The target was a Vibrio substrate-binding protein from a phosphate/phosphite/phosphonate ABC transporter, possibly a single domain of it. Its site comprised two strands near the N-terminus, neighbouring helices and several loops. The structures and binding effects described here, however plausible, were computed and never measured.

Target sequence: VEIKCATARDIPTFEARLMAGEYDIAYMNPYHFTLVNQTPGYTALARAKNKRITGIIVARKGQSVTLGDLQEETIAFPAPRAFAASIITQSELEQKGIKFTPKYVGSHDSVYLGVLKGLYVAGGGVKRTFESLPGETKEQLSVIYTTAGYTPHAIAVSNEVDEEMALALRAAISQLNEDPKAQESFALLNIDGLQLAQDQDWQDVVQLGISR

Starting minibinder: MFIFELRSKNGGKPLRIAIDDDDDFPDAIAARSRKNYKEAVREILRKLIYYLFERFPKISEKR

Structure prediction before any mutation:
Amino acid sequence: VEIKCATARDIPTFEARLMAGEYDIAYMNPYHFTLVNQTPGYTALARAKNKRITGIIVARKGQSVTLGDLQEETIAFPAPRAFAASIITQSELEQKGIKFTPKYVGSHDSVYLGVLKGLYVAGGGVKRTFESLPGETKEQLSVIYTTAGYTPHAIAVSNEVDEEMALALRAAISQLNEDPKAQESFALLNIDGLQLAQDQDWQDVVQLGISR
Amino acid sequence: MFIFELRSKNGGKPLRIAIDDDDDFPDAIAARSRKNYKEAVREILRKLIYYLFERFPKISEKR
Repeated sequence: VEIKCATARDIPTFEARLMAGEYDIAYMNPYHFTLVNQTPGYTALARAKNKRITGIIVARKGQSVTLGDLQEETIAFPAPRAFAASIITQSELEQKGIKFTPKYVGSHDSVYLGVLKGLYVAGGGVKRTFESLPGETKEQLSVIYTTAGYTPHAIAVSNEVDEEMALALRAAISQLNEDPKAQESFALLNIDGLQLAQDQDWQDVVQLGISR
Repeated sequence: MFIFELRSKNGGKPLRIAIDDDDDFPDAIAARSRKNYKEAVREILRKLIYYLFERFPKISEKR
């Protein structure tokens, strides 16, 4: 069996093809999974082992910014489709009754810089990109809010794939976690491995009420 | 995003595997990290396919 990467066919239209049922297997963010689970129909196979996704909101250190101070403010986010940095953070602010205007600034680093420069009172991000900031920049910012942990990206199979193939995939995934050679690849992906999952695992994301 | 196609040697319909990675990498380090990420994904997929064929060698031929 040969694996080919369709680099000339790497596409900005992943969502459209996912919703059209064009994939047999897809690794997708949790919001996408909740959209396509019933229509066109994908069933969960697996997710990252022992991992939850959180978003953060950062502000300048020393200004004692609270979530209440964000009311009617413009808040920076990297991109509309950034699940943790933008979608989760905005959903939890909305659930707390905080009304804000999102501004999408193109990258995680641009969010943090804009907050540092005082262009925005706060911005959405993730721990990994915040921790990778230069020390002098990071020390001038603080995390004022960390969201709840949510079920991570789904590895899912189209409902049109034979049930026998889906069962074999689940068995292969379980065996993969026992393969010491796979651990190097998991480490590069910053995950502990894979775990089998069920569609119901993403009910936490459904309950966010995302309308993006 | 990466699209991978799995093809059997017998020429069946390829499995299309899509990977959404847009949450994971800052732009400033993306090129080097994306290459390592892509290679890690490819190795995971290779091993997954190995275990799939080891257990169920005829299933991929039906595709």

Each candidate was made from, and compared with, the best design so far, called the template. Mutated residues belong to the binder, and the residues they touch belong to the target.

The first candidate changed isoleucine 3 to proline, glutamate 5 to aspartate and aspartate 20 to arginine. The original residues made backbone hydrogen bonds with Ala6, Lys4 and Tyr27, respectively. The mutations were predicted to impair binding, and no reliable pose emerged. Proline lacks a backbone NH and may have disrupted strand pairing.

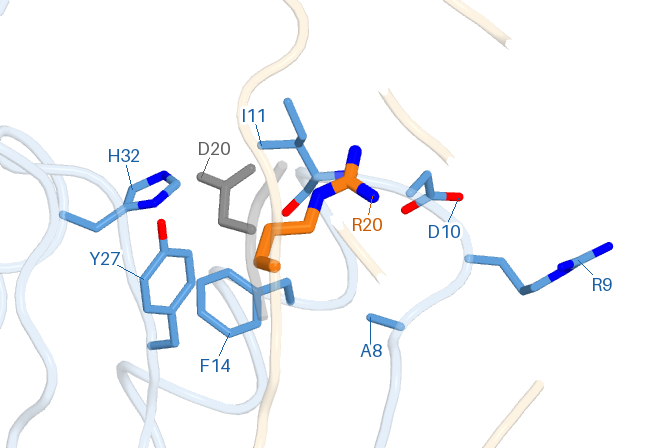
Aspartate 20 to arginine near target Phe14 and Tyr27, with the old side chain gray, the new one orange and target residues blue. Dashes in these pictures mark polar contacts in a single prediction; the text follows the consensus of the predictions, so the two can differ.

Next came valine 41 to tyrosine, leucine 52 to phenylalanine and arginine 55 to tryptophan. Val41 grazed Leu189, Leu52 lay against Met165, Ala168 and Leu169, and Arg55 touched Ala171 and hydrogen-bonded to Gln175. This set was predicted to improve binding and became the template. Tyr41 rested on Leu189, Phe52 kept the leucine's partners, and Trp55 added Ala168 while retaining the hydrogen bond. The rings probably covered these largely nonpolar helices more fully.

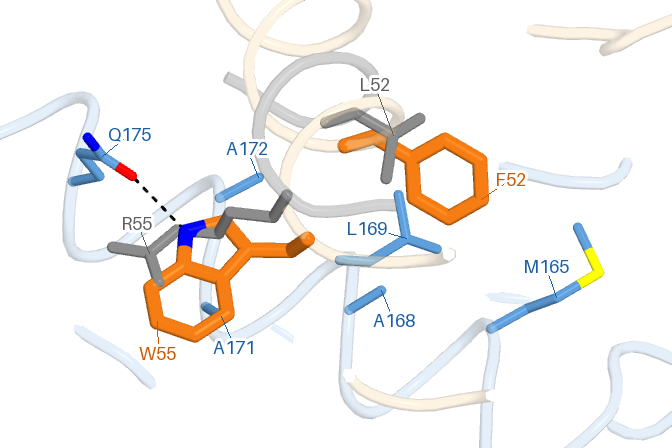
Leucine 52 to phenylalanine and arginine 55 to tryptophan beside target Met165, Ala168 and Gln175.

Leucine 6 to glutamate was combined with phenylalanine 53 to leucine and arginine 63 to histidine. Leu6 had touched Ile3 and Lys4, Phe53 had brushed Val1, and Arg63 had formed a salt bridge with Glu164. The prediction was impaired binding. Glu6 and Leu53 made no lasting contact and His63 offered only a hydrogen bond, suggesting losses in both packing and charge pairing.

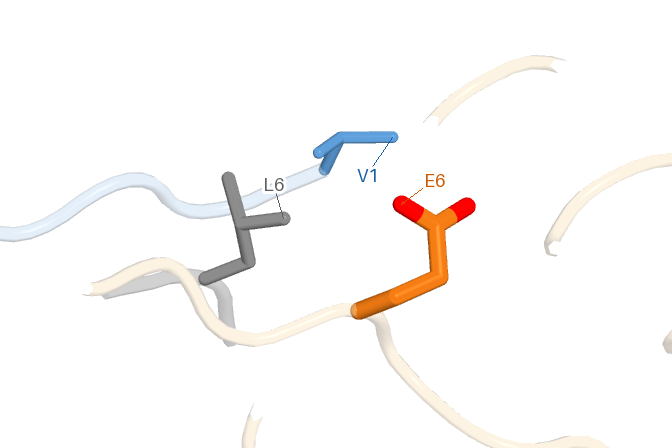
Leucine 6 to glutamate near target Val1, with the old binder overlaid on the new pose.

Another candidate carried glutamate 5 to aspartate, aspartate 24 to isoleucine and isoleucine 59 to phenylalanine. Glu5 had bonded to Arg17 and Tyr23, Asp24 to the Ala84 backbone, and Ile59 had touched Glu164, Leu167 and Ala168. Binding was predicted to suffer. Phe59 added Ala171, but Asp5 merely touched Lys4 and Ile24 disengaged, so lost polar bonds may have outweighed the extra packing.

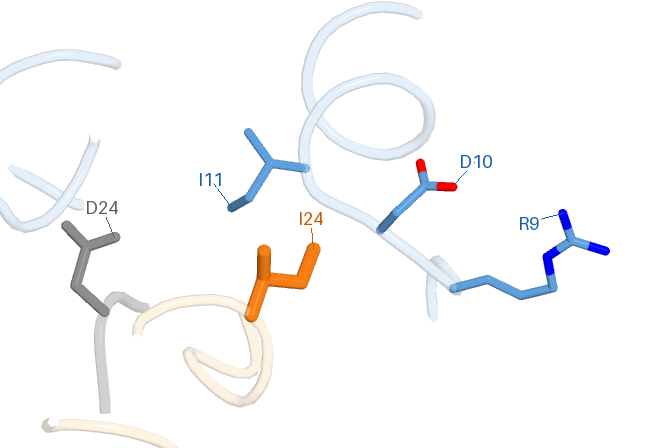
Aspartate 24 to isoleucine near target Arg9, Asp10 and Ile11, with the old binder overlaid.

Arginine 16 to glutamine, isoleucine 17 to lysine and aspartate 20 to asparagine altered the binder's second strand. The old residues lay along Glu22 through Ile25 and against Tyr27, with Arg16 salt-bridged to Asp24. These mutations were predicted to impair binding. All three positions lost steady contact, perhaps because the strand pairing depended on that bridge and on the isoleucine's nonpolar packing.

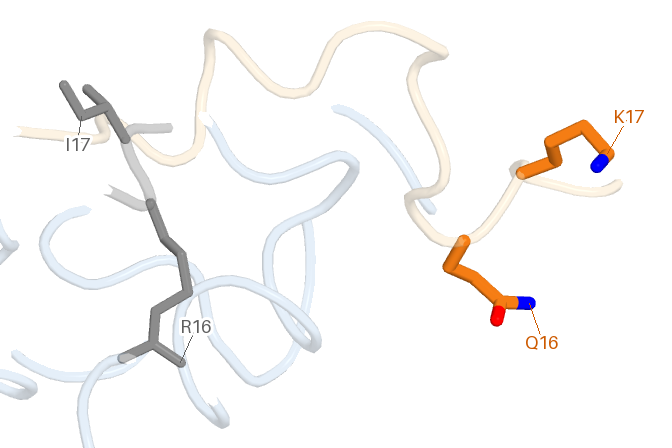
Arginine 16 to glutamine and isoleucine 17 to lysine, with the old binder overlaid and no target residue close enough to draw.

In the binder's helix, isoleucine 44 to phenylalanine joined tryptophan 55 to valine and serine 60 to alanine. Ile44 sat on Ser185 and Phe186, Trp55 bonded to Gln175, and Ser60 skimmed Glu164. A large impairment of binding was predicted. Phe44 reached Leu176 and Leu194 but left Ser185, Val55 lost the hydrogen bond, and Ala60 changed little. A poorly fitting ring or the missing indole could have been responsible.

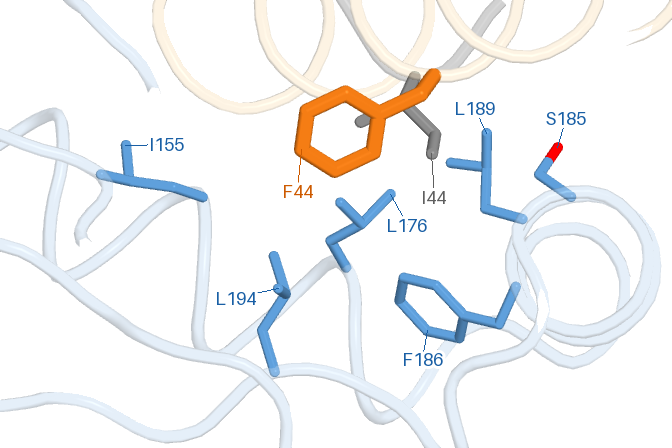
Isoleucine 44 to phenylalanine among target Leu176, Phe186 and Leu194.

Leucine 6 to glutamine, tyrosine 37 to glutamate and isoleucine 44 to threonine replaced residues resting on Ile3 and Lys4, on Leu189, and on Ser185 and Phe186, respectively. They were predicted to impair binding severely, leaving no trustworthy pose. More polar side chains probably suited these mostly greasy surfaces poorly.

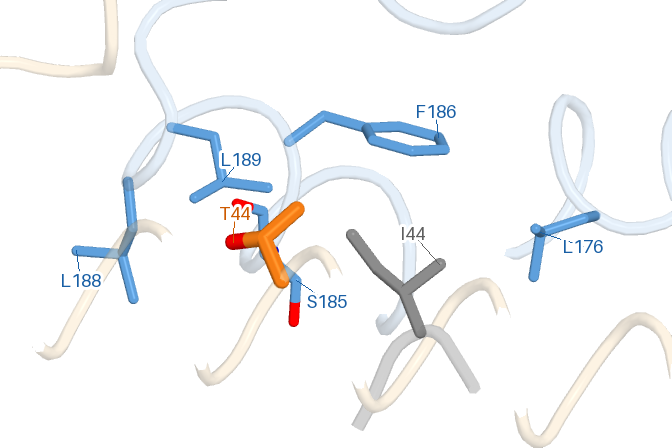
Isoleucine 44 to threonine near target Ser185 and Phe186, with the variant laid onto the template's pose.

The following candidate took lysine 9 to threonine, alanine 18 to leucine and tyrosine 51 to threonine. Lys9 paired with Glu2, Ala18 touched Phe14 and Tyr23, and Tyr51 spanned Ala172 to Asp179, hydrogen-bonding to the latter. Predicted binding was impaired. The new leucine added Leu18 and Ala26, but Thr9 lost the salt bridge and Thr51 kept only Ala172, likely a poor exchange.

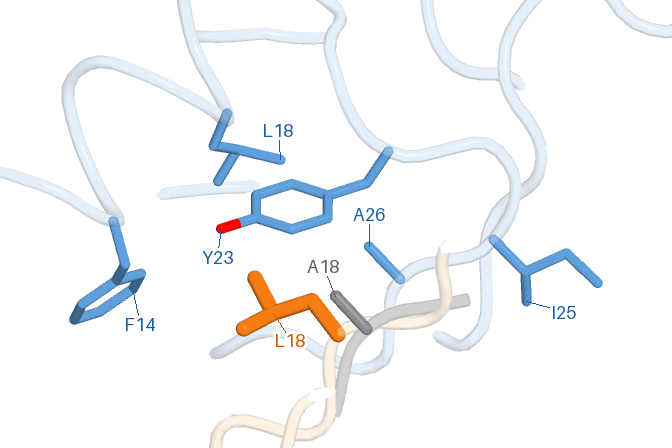
Alanine 18 to leucine beside target Phe14, Leu18 and Tyr23.

Aspartate 20 to isoleucine, leucine 48 to tryptophan and phenylalanine 56 to isoleucine were tried together. Asp20 had contacted Phe14 and Tyr27; Leu48, Ala172 and Ile173; and Phe56, Glu164, Met165 and Ala168. Binding was predicted to stay about the same, so the template stood. Ile20 added Ile11 and Met28, Trp48 reached Ile25, Leu45 and Ile155, and Ile56 kept the same partners. The contacts did not explain why this brought no gain.

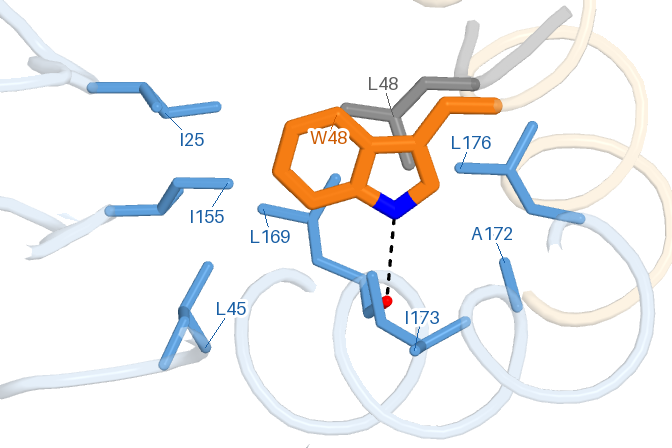
Leucine 48 to tryptophan among target Ile25, Leu45, Ile155 and Ile173.

Isoleucine 3 to valine accompanied arginine 16 to glutamine and alanine 40 to leucine. In the template, Ile3 touched Ile11 and Phe14, Arg16 bridged to Asp24, and Ala40 faced Ser185, Leu188 and Leu189. The trio was predicted to impair binding greatly and gave no dependable pose. Removing the arginine was a plausible cause, though not an isolated one.

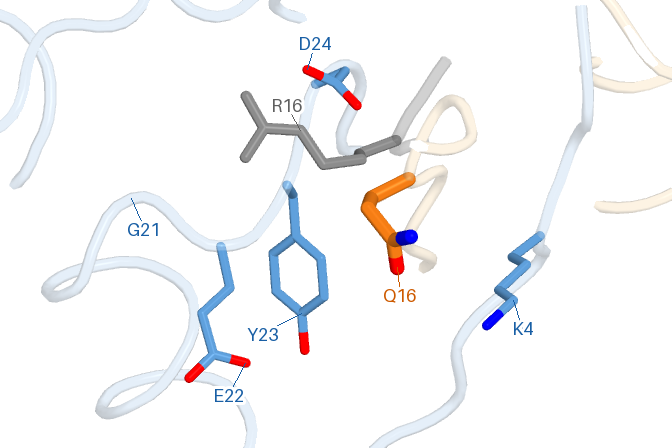
Arginine 16 to glutamine near target Glu22, Tyr23 and Asp24.

A further candidate changed leucine 6 to phenylalanine, aspartate 24 to proline and tyrosine 37 to tryptophan. Leu6 had touched Ile3 and Lys4, Asp24 had bonded to the Ala84 backbone, and Tyr37 had covered Leu189. The modelled effect was impaired binding. Trp37 kept Leu189, but Phe6 retained only Ile3 and Pro24 just grazed His153. The loop may have needed its hydrogen-bonding side chain.

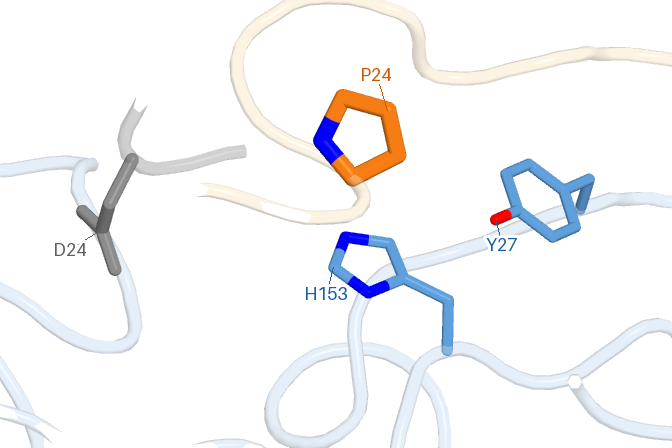
Aspartate 24 to proline near target Tyr27 and His153, with the old binder overlaid.

Isoleucine 3 to valine returned with aspartate 22 to serine and alanine 40 to isoleucine. Ile3 had touched Ile11 and Phe14, Asp22 had bonded to Asn29, and Ala40 had faced Ser185, Leu188 and Leu189. Improved binding was predicted, making this the template. Val3 met Tyr23, Ser22 brushed Ile11, and Ile40 kept the alanine's partners, perhaps fitting them more snugly. The binder's Asp23 and Asp24 gained possibly helpful hydrogen bonds to Asn29 and Tyr27. Valine 3 alone therefore seemed unlikely to explain the earlier loss of pose.

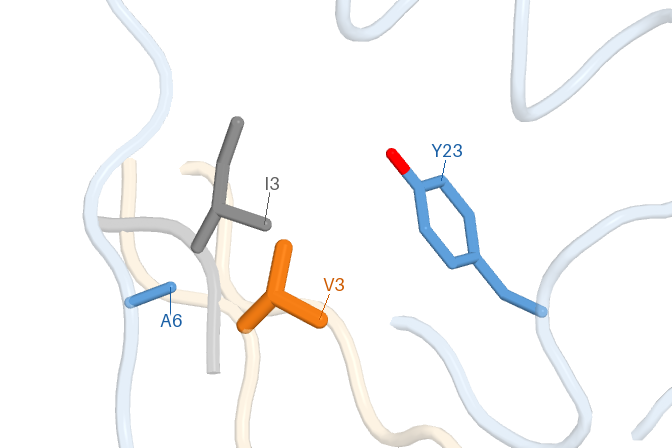
Isoleucine 3 to valine beside target Ala6 and Tyr23, with the old binder overlaid.

Leucine 6 to arginine, phenylalanine 52 to tyrosine and glutamate 54 to tyrosine came next. Leu6 lay on Ile3, Phe52 on Met165, Ala168 and Leu169, and Glu54 scarcely reached Gln175. They were predicted to impair binding sharply. Each kept its partners, but the binder's loop lost its bonds to Asn29 and Tyr27. Placing a charge or hydroxyl against nonpolar residues may also have been costly.

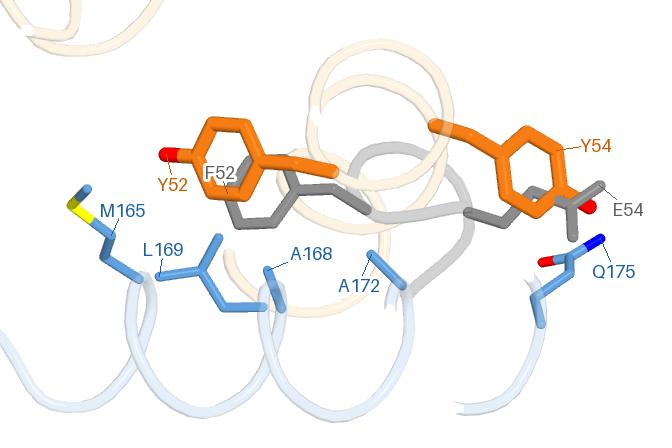
Phenylalanine 52 to tyrosine and glutamate 54 to tyrosine near target Met165, Leu169 and Gln175.

Isoleucine 19 to leucine and aspartate 20 to isoleucine, both at contacts with Tyr27, were grouped with glutamate 54 to arginine, on the fringe of Gln175. Binding was predicted to be heavily impaired. Leu19 kept Tyr27, Ile20 added Met28, and Arg54 made no steady contact. The same two loop bonds vanished, although local contacts hardly explained so large a drop.

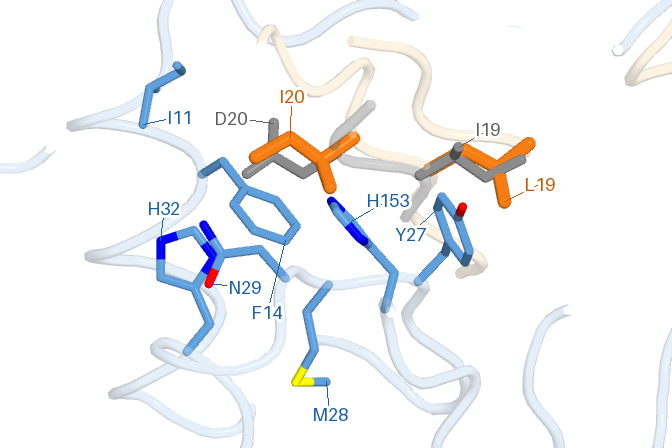
Aspartate 20 to isoleucine and isoleucine 19 to leucine near target Phe14, Tyr27 and Met28.

One candidate combined phenylalanine 4 to tyrosine, glutamate 43 to serine and phenylalanine 52 to asparagine. Phe4 touched Ile3 and Cys5, Glu43 grazed Ser185, and Phe52 covered Met165, Ala168 and Leu169. This combination was predicted to impair binding. Tyr4 and Ser43 preserved their contacts, whereas Asn52 kept only Ala168, probably being too small and polar for the patch.

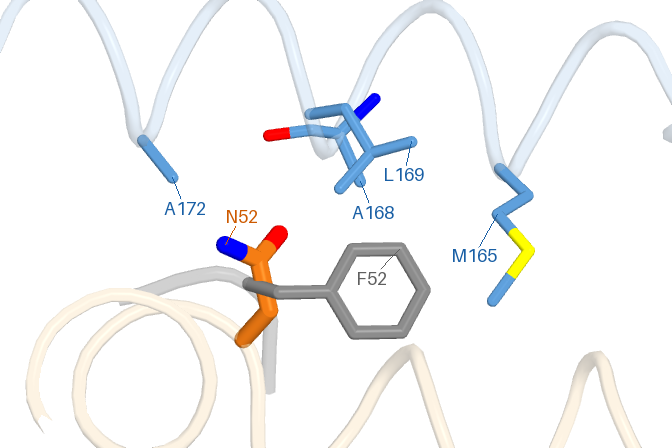
Phenylalanine 52 to asparagine beside target Met165, Ala168 and Leu169.

Arginine 7 to aspartate was tested with phenylalanine 25 to tyrosine and asparagine 36 to alanine. Arg7 paired through its backbone with Glu2 but sat near the positive Lys4, Phe25 skimmed Arg128, and Asn36 had no steady contact. The mutations were predicted to improve binding and were kept. Asp7 preserved the pairing without the like charge, Tyr25 hydrogen-bonded to the Leu189 backbone, and Ala36 stayed off the target. Reduced repulsion and the new bond may both have contributed.

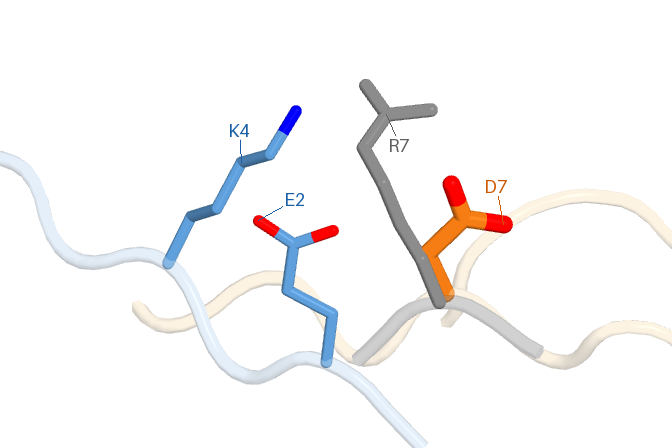
Arginine 7 to aspartate beside target Glu2 and Lys4.

That candidate was the best overall, with a confidently modelled interface and far better predicted binding than the start. It carried binder residues Val3, Asp7, Ser22, Tyr25, Ala36, Ile40, Tyr41, Phe52 and Trp55.

Final minibinder: MFVFELDSKNGGKPLRIAIDDSDDYPDAIAARSRKAYKEIYREILRKLIYYFFEWFPKISEKR

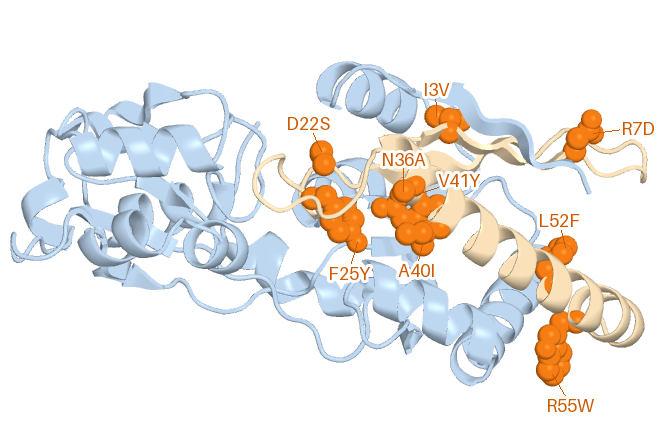
The final complex, with the target pale blue, the binder pale orange and side chains differing from the start as orange spheres.

Because mutations came in groups, preferences at single positions remained inferences. The predictions favored two binder strands paired with the target's Glu2 to Ala6 and Asp24 to Tyr27, retaining binder Leu6 and Arg16 and placing no positive charge at position 7. In the binder's loop, they favored hydrogen-bonding side chains at 23, 24 and 25. Along its helix, they favored isoleucines at 40 and 44 and tyrosine at 41 against target Ser185 to Leu189, phenylalanine at 52 on target Met165 and Leu169, and Tyr51 and Trp55 to combine packing with bonds to target Asp179 and Gln175. The substitutions to avoid were proline in the first strand, polar groups at binder positions 6, 44 and 52, and small side chains at 51 and 55, while extra bulk alone did not reliably improve predicted binding.